Designing a minibinder against DndB

The binder covers a largely helical surface of DndB, a DNA sulfur modification protein from Nostocales, where nonpolar side chains mix with polar and charged ones. All structures and binding effects here are computed, not measured.

Target sequence: MLSNALANCLNKFFFECNDTRYISEADVNTLTSSELKRFKDECLLGVSVGLEVLGRLLHFTYDKNRNYFDEAKISQLAQIGWTKNNEIWVNNLIRLDQNPKNPNKPYKLSTGANAVIDGVRRVKDKLGWV

Starting binder, the first working design: MKRKLTEEESDEKLKKYLKIIQEIANENGLLSAFAIKIIGISIMDEDGNVISGLSRDELVEIFVEQMKQFIKSFLNN

This is the structural model for those sequences.
């Protein structure tokens, strides 16, 4: 029961999220290491802290009594922008790197509990969730 | 000190791992793309090199651990 509801929720989220679509549509026989590396470099959902943020946010879409996730809230969450360059993550999960080794990646990732909490709060504020 | 793999070597290791990951996804009713995201973050190092020598049992352990962390985050907000 929980396994089915969780699987449906995750499948809906990742299918609707444009930032993950190129991995979601990839054939496992043709996916390259360069493509997976690009996903990890560009998308928060390609790193563990981004999945932690997603899990915490899905908490607020879940109806425990019905074992069901609010589909409208899942769709909102899929549309917020999960790339590392998105403004929503600035000064919580993402810090601008003053001396970037790669000028095309001027970001540092924050992975501490406070950064996660701040990121979750920022999304809830943006979406009007209590 | 590990040697940096060629792109061809990395792609071959990745292909082998992804077949196992697809089996794990199918066993759990998940899209293989999601399982790739969960496990894929752990099968590459910080430089983007595929980690060599992972067994099927180790890939299952990675999946279980990542799902535990995800569920913990979900349950404890």

1. The budget covers only variants predicted to bind better. Does Ala33→Met + Phe70→His qualify? Binder Ala33 touches target Ser24, while binder Phe70 sits among target Leu6, Leu10, Leu54 and Gly55. It doesn't; predicted binding falls sharply. No reliable pose emerges. Histidine may be too polar for those leucines, or methionine too bulky.

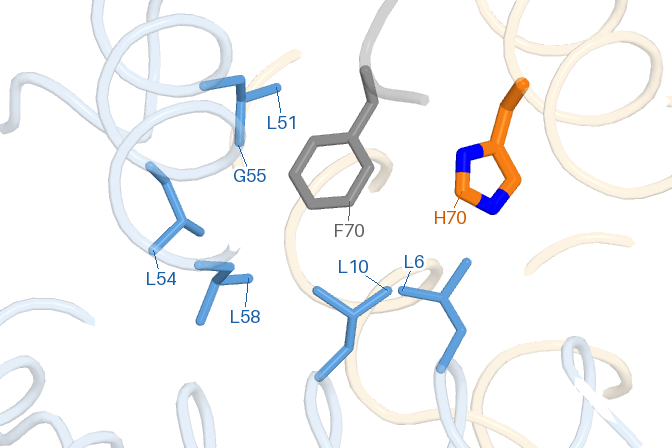
Phe70→His near target Leu6, Leu10 and Leu54, overlaid on the earlier pose, with the old side chain gray, the new orange and target residues blue. These views use one predicted model apiece and draw its polar contacts as dashes; the text goes by what most predictions agree on, which may be fewer bonds.

2. Does Gly40→Ile + Phe74→Leu undermine the working design's predicted binding? Binder Gly40 grazes target Leu36 and Lys40; binder Phe74 meets target Leu58, His59, Tyr62 and Phe69. No, it keeps pace in the prediction, but is not adopted. Ile40 reaches target Leu36, and Leu74 touches target Leu6 and Leu58, keeping the backbone hydrogen bond to target His59. Other contacts lapse, so gains and losses may cancel.

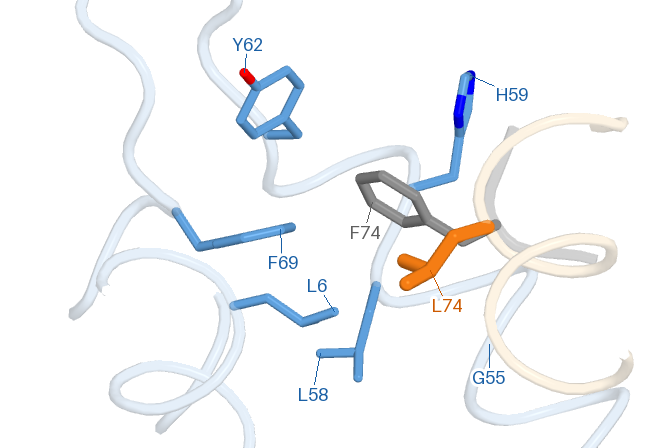
Phe74→Leu beside target Leu6, Leu58, His59 and Phe69.

3. Is Phe74→Gln + Asn77→Pro expected to outperform the working design? Binder Phe74 occupies the patch around target Leu58, and the terminal Asn77 rests against target His59 and Phe60. No, it underperforms in the prediction. Its placement is uncertain. A polar amide probably suits that oily patch poorly, though proline could also disturb the binder's end.

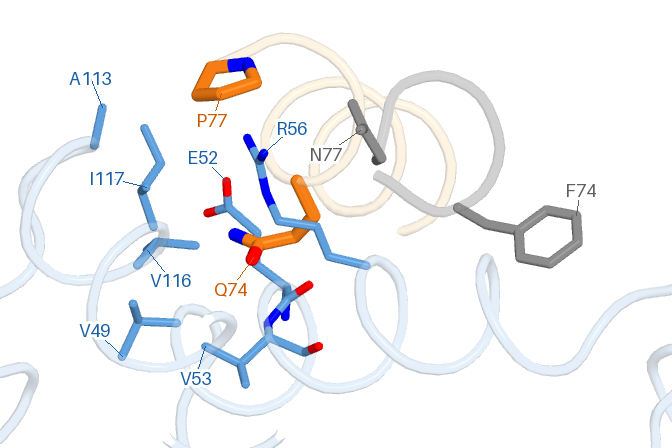
Phe74→Gln + Asn77→Pro overlaid on the earlier pose, with target Val49, Glu52, Val53 and Arg56.

4. True or false: Leu14→Gly + Leu30→Glu would boost predicted affinity? Binder Leu14 lies against target Thr32 and Ser33, and binder Leu30 against target Ala7. False; predicted affinity drops steeply. No dependable complex forms. Both replacements remove nonpolar surface, and glycine may also loosen the first helix.

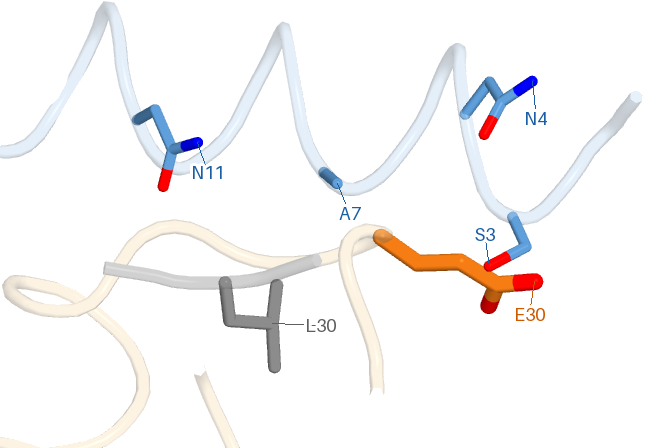
Leu30→Glu near target Ala7 and Asn11, overlaid on the earlier pose.

5. Could Asp47→Ser + Phe70→Glu cost the binder some of its modelled grip? Binder Asp47 only brushes target Lys37, whereas binder Phe70 fills the site lined by target leucines. Yes, the modelled grip loosens. The pose is unresolved. Burying a carboxylate among leucines is the likelier cause, although neither replacement is tested alone.

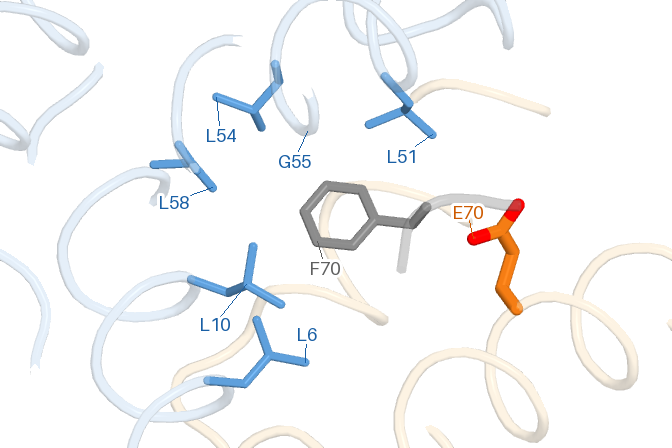
Phe70→Glu among target Leu6, Leu10 and Leu54, overlaid on the earlier pose.

6. Would Leu14→Glu + Phe74→Tyr hurt predicted binding? Binder Leu14 covers target Thr32 and Ser33, and binder Phe74 adjoins target Tyr62 and Phe69. Yes, predicted binding weakens greatly. There is no trustworthy pose to inspect, but a new charge or hydroxyl could be costly to shield from water.

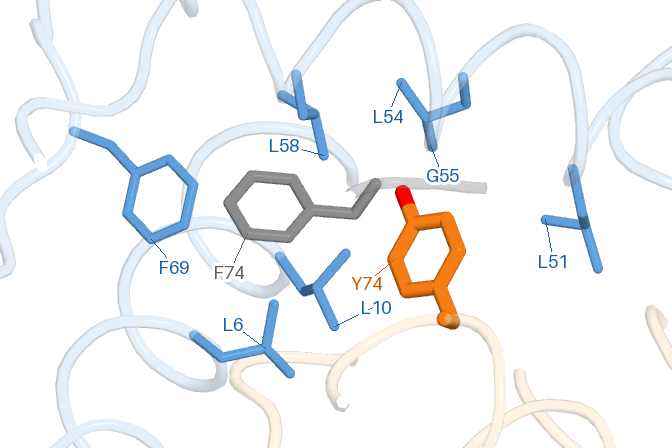
Phe74→Tyr near target Leu6, Leu58 and Phe69, overlaid on the earlier pose.

7. With funds only for predicted improvements, does Leu14→Met + Phe70→Tyr qualify? Binder Leu14 touches target Thr32 and Ser33; binder Phe70 faces the target's leucine cluster. It doesn't; predicted binding goes down. Even these conservative replacements leave the pose in doubt. Perhaps the cluster offers tyrosine's hydroxyl no partner, or methionine fits less snugly.

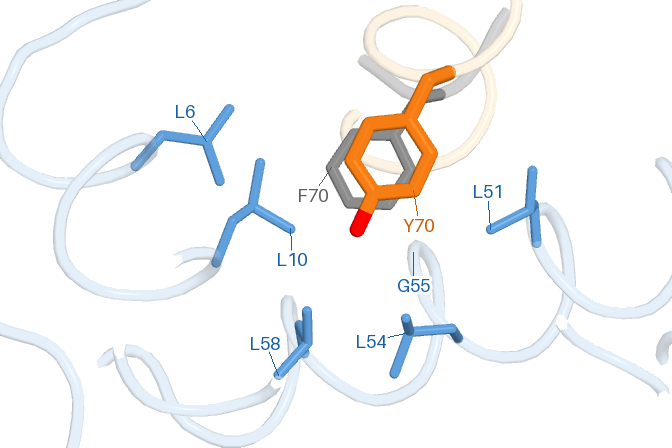
Phe70→Tyr among target Leu6, Leu10, Leu51 and Leu54.

8. Does Met44→Arg undermine the modelled interface? Binder Met44 reaches from a loop to target Ser33, Leu36, Lys37 and Lys40. Yes, it severely undermines predicted binding. No convincing pose remains, and this replacement acts alone. Methionine can nestle against leucine and the lysines' hydrocarbon stems, whereas arginine probably meets repulsion from their positive tips.

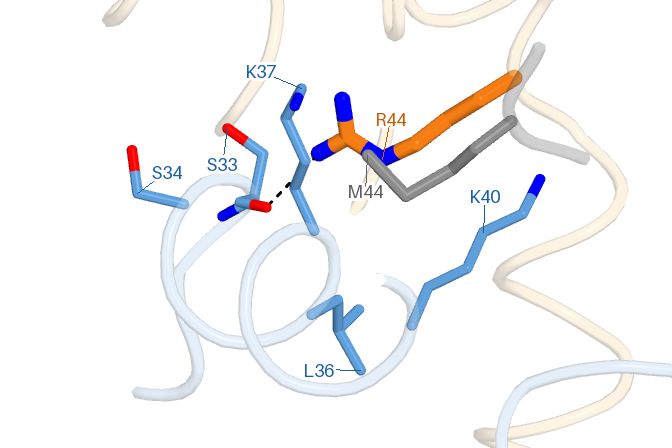
Met44→Arg beside target Leu36, Lys37 and Lys40.

9. Does Leu31→Thr + Asp47→Glu outperform the working design in predicted binding? Binder Leu31 touches target Asn11 and hydrogen-bonds to it through the backbone; binder Asp47 skims target Lys37. Yes, it is predicted to outperform, and becomes the working design. Both new residues keep the old contacts, while binder Leu30 gains target Leu10. The loop may settle better, but the contacts explain little.

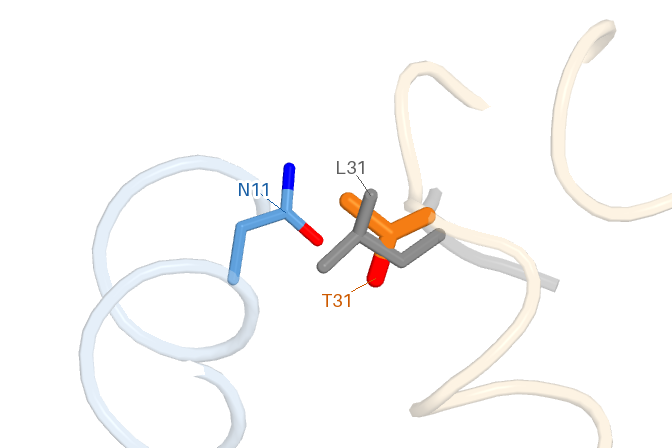
Leu31→Thr beside target Asn11.

10. True or false: Gln22→Ser + Gly40→Ala would raise computed affinity? Binder Gln22 leans on target Val28, and binder Gly40 hardly reaches target Leu36 and Lys40. True; computed affinity rises greatly, and both replacements carry forward. Ser22 only grazes target Val28. Ala40 fits against target Leu36, Phe39, Lys40 and Gly46, with a backbone hydrogen bond to that lysine. The same lysine gains a backbone hydrogen bond from binder Met44 and a salt bridge with binder Glu46. A methyl plausibly fills a small gap and steadies the second helix, though serine's share is unknown.

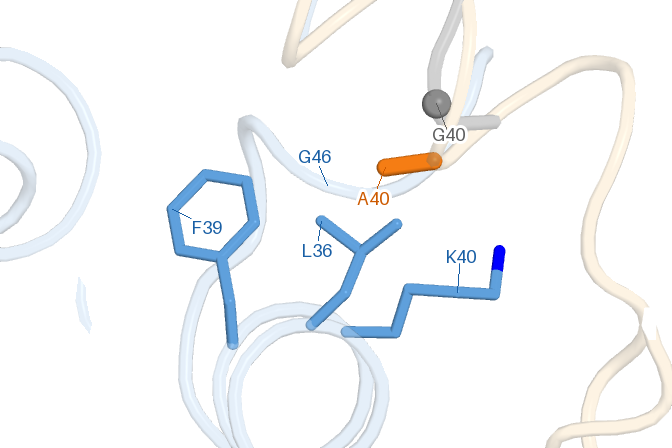
Gly40→Ala among target Leu36, Phe39, Lys40 and Gly46.

11. Could Leu30→Tyr + Glu46→Thr cost some predicted grip? Binder Leu30 touches target Leu2, Ala7 and Leu10; binder Glu46 pairs with target Lys40 but lies near the like-charged target Asp41. Yes, the predicted grip loosens considerably. Tyr30 loses target Leu2, Thr46 makes no lasting contact, and binder Ala40 loses target Phe39. Added bulk and lost charge could both contribute.

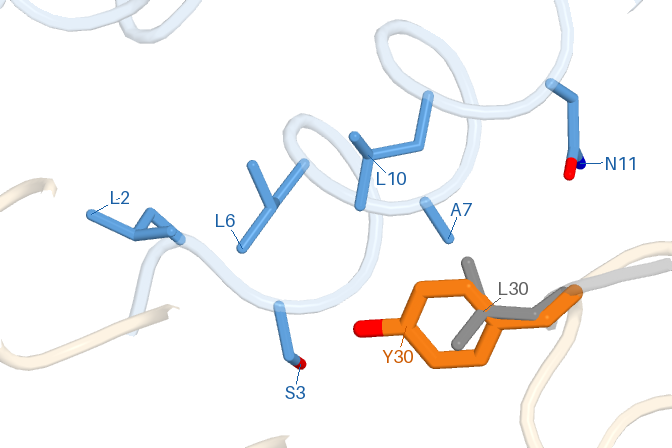
Leu30→Tyr near target Leu2, Ala7 and Leu10.

12. Would Lys19→Ile + Glu46→Trp hurt the modelled grip? Binder Lys19 just reaches target Asn29, and binder Glu46 holds the salt bridge to target Lys40. Yes, modelled binding weakens. Ile19 skims target Val28 and Asn29, while Trp46 brushes target Lys40 and Lys105. Binder Met44 also loses its backbone hydrogen bond. A large neutral ring seems ill suited to these lysines.

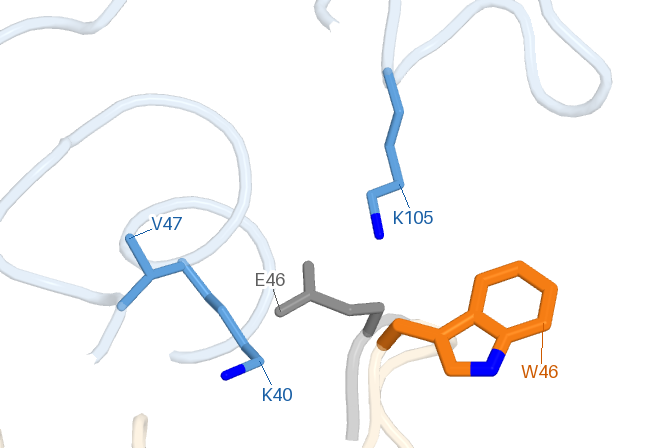
Glu46→Trp near target Lys40, Val47 and Lys105.

13. Does Lys37→Met + Phe74→Asn qualify for a budget reserved for predicted gains? Binder Lys37 contacts target Phe14, Thr20 and Phe39 and hydrogen-bonds to target Ser24; binder Phe74 covers the patch around target Leu58. It doesn't; predicted binding plunges. The complex cannot be placed reliably. Asparagine is suspect, since glutamine and tyrosine there also accompany losses, but methionine's effect cannot be separated.

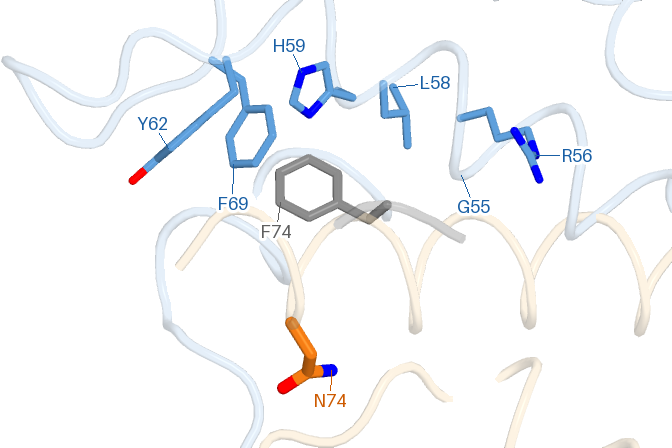
Phe74→Asn near target Leu58, Tyr62 and Phe69, overlaid on the earlier pose.

14. Does Glu46→Asp undermine what the working design is predicted to do well? Binder Glu46 bridges to target Lys40. No, predicted binding keeps pace, and glutamate stays. The shorter Asp46 only brushes target Lys37, Lys40, Asp41 and Lys105. The salt bridge thus looks dispensable; a negative charge near the lysines may suffice.

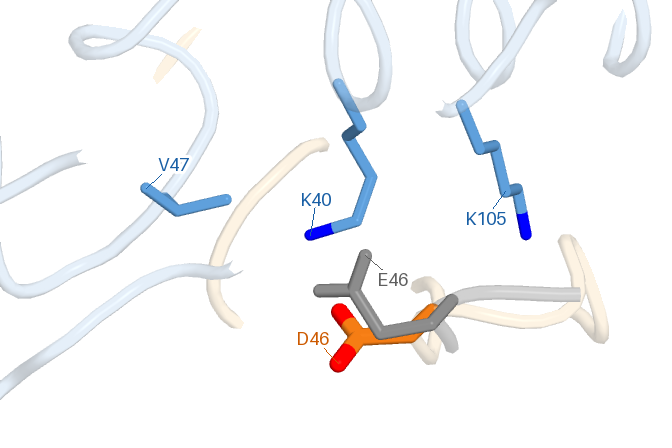
Glu46→Asp near target Lys40, Val47 and Lys105.

15. Is Asn77→Ser predicted to outperform the working design? Binder Asn77 touches target His59 and Phe60, hydrogen-bonding to the histidine. No, they perform alike in the prediction, so asparagine remains. Ser77 keeps both neighbors but bonds to the backbone of target Arg56 instead, apparently an even trade.

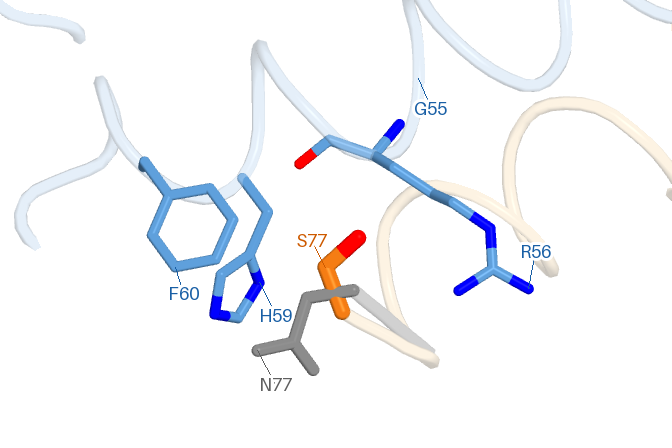
Asn77→Ser beside target Arg56, His59 and Phe60.

16. True or false: Lys37→Ile would boost modelled affinity? Binder Lys37 runs past target Phe14, Thr20 and Phe39 and bonds to target Ser24. True; modelled affinity goes up, and the replacement is kept. Ile37 gives up the hydrogen bond, retains both phenylalanines and adds target Leu45 and Leu51. Binder Ala33 also gains target Phe14. This nonpolar pocket probably prefers a branched hydrocarbon to a charge; the earlier methionine variant, which also changed binder Phe74, cannot settle how much shape matters.

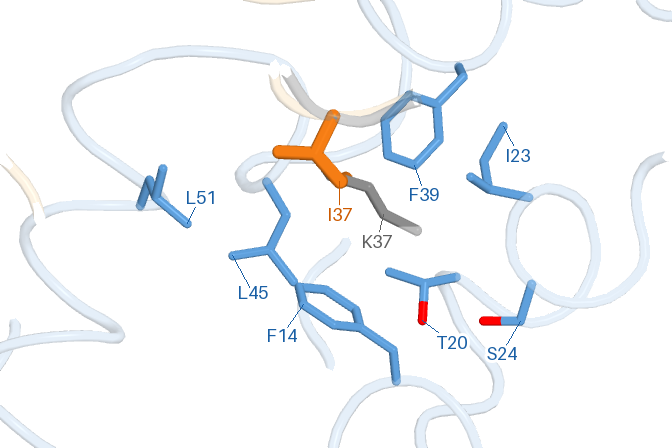
Lys37→Ile among target Phe14, Phe39, Leu45 and Leu51.

17. Could Leu14→Gly + Ile36→Ala cost the binder some computed grip? Binder Leu14 meets target Thr32, Ser33 and Leu36, while binder Ile36 meets target Ile23 and Leu31. Yes, the computed grip loosens markedly. Neither smaller residue holds a steady contact, the pose shifts, and binder Phe34, Ala40 and Glu46 lose interactions. The larger side chains probably brace the binder's orientation.

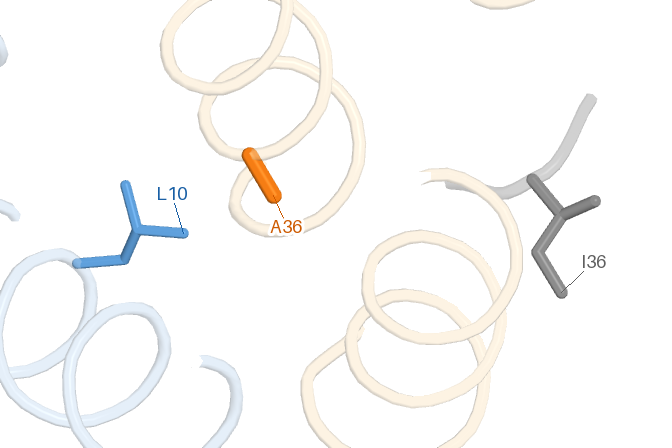
Ile36→Ala with target Leu10, the old binder overlaid on the new pose.

The best design is the variant from step 16, carrying Gln22→Ser + Leu31→Thr + Lys37→Ile + Gly40→Ala + Asp47→Glu. It is predicted to bind far better than the start, with a confidently modelled interface.

Final sequence: MKRKLTEEESDEKLKKYLKIISEIANENGLTSAFAIIIIAISIMDEEGNVISGLSRDELVEIFVEQMKQFIKSFLNN

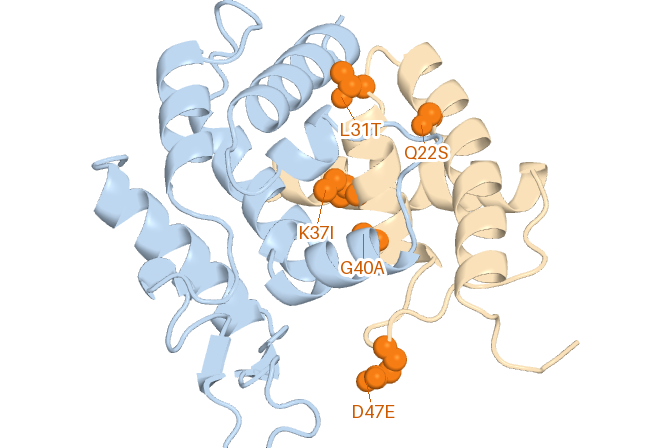
The final complex, with the target pale blue, the binder pale orange and side chains that differ from the start as orange spheres.

The predictions favor a nonpolar core on the binder's second helix: isoleucine at 37 against target Phe14, Phe39, Leu45 and Leu51, flanked by binder Phe34, Ile36 and Ile41, with a small alanine at 40. On the third helix they favor phenylalanine at 70 among the target's leucines, and phenylalanine or perhaps leucine at 74. Binder Leu14, Leu30 and Met44 extend the nonpolar contact.

At the edges, the modelled binder hydrogen-bonds through Glu7 to target Ser34, Asp11 to target Ser33, and the Thr31 backbone to target Asn11. Binder position 46 accepts either acidic residue, and 77 asparagine or serine.

The predictions argue against arginine at binder position 44. Less firmly, because these replacements come in pairs, they discourage polar groups at 70 and 74, replacing Leu14 or Leu30, shrinking Ile36, and removing the negative charge at 46.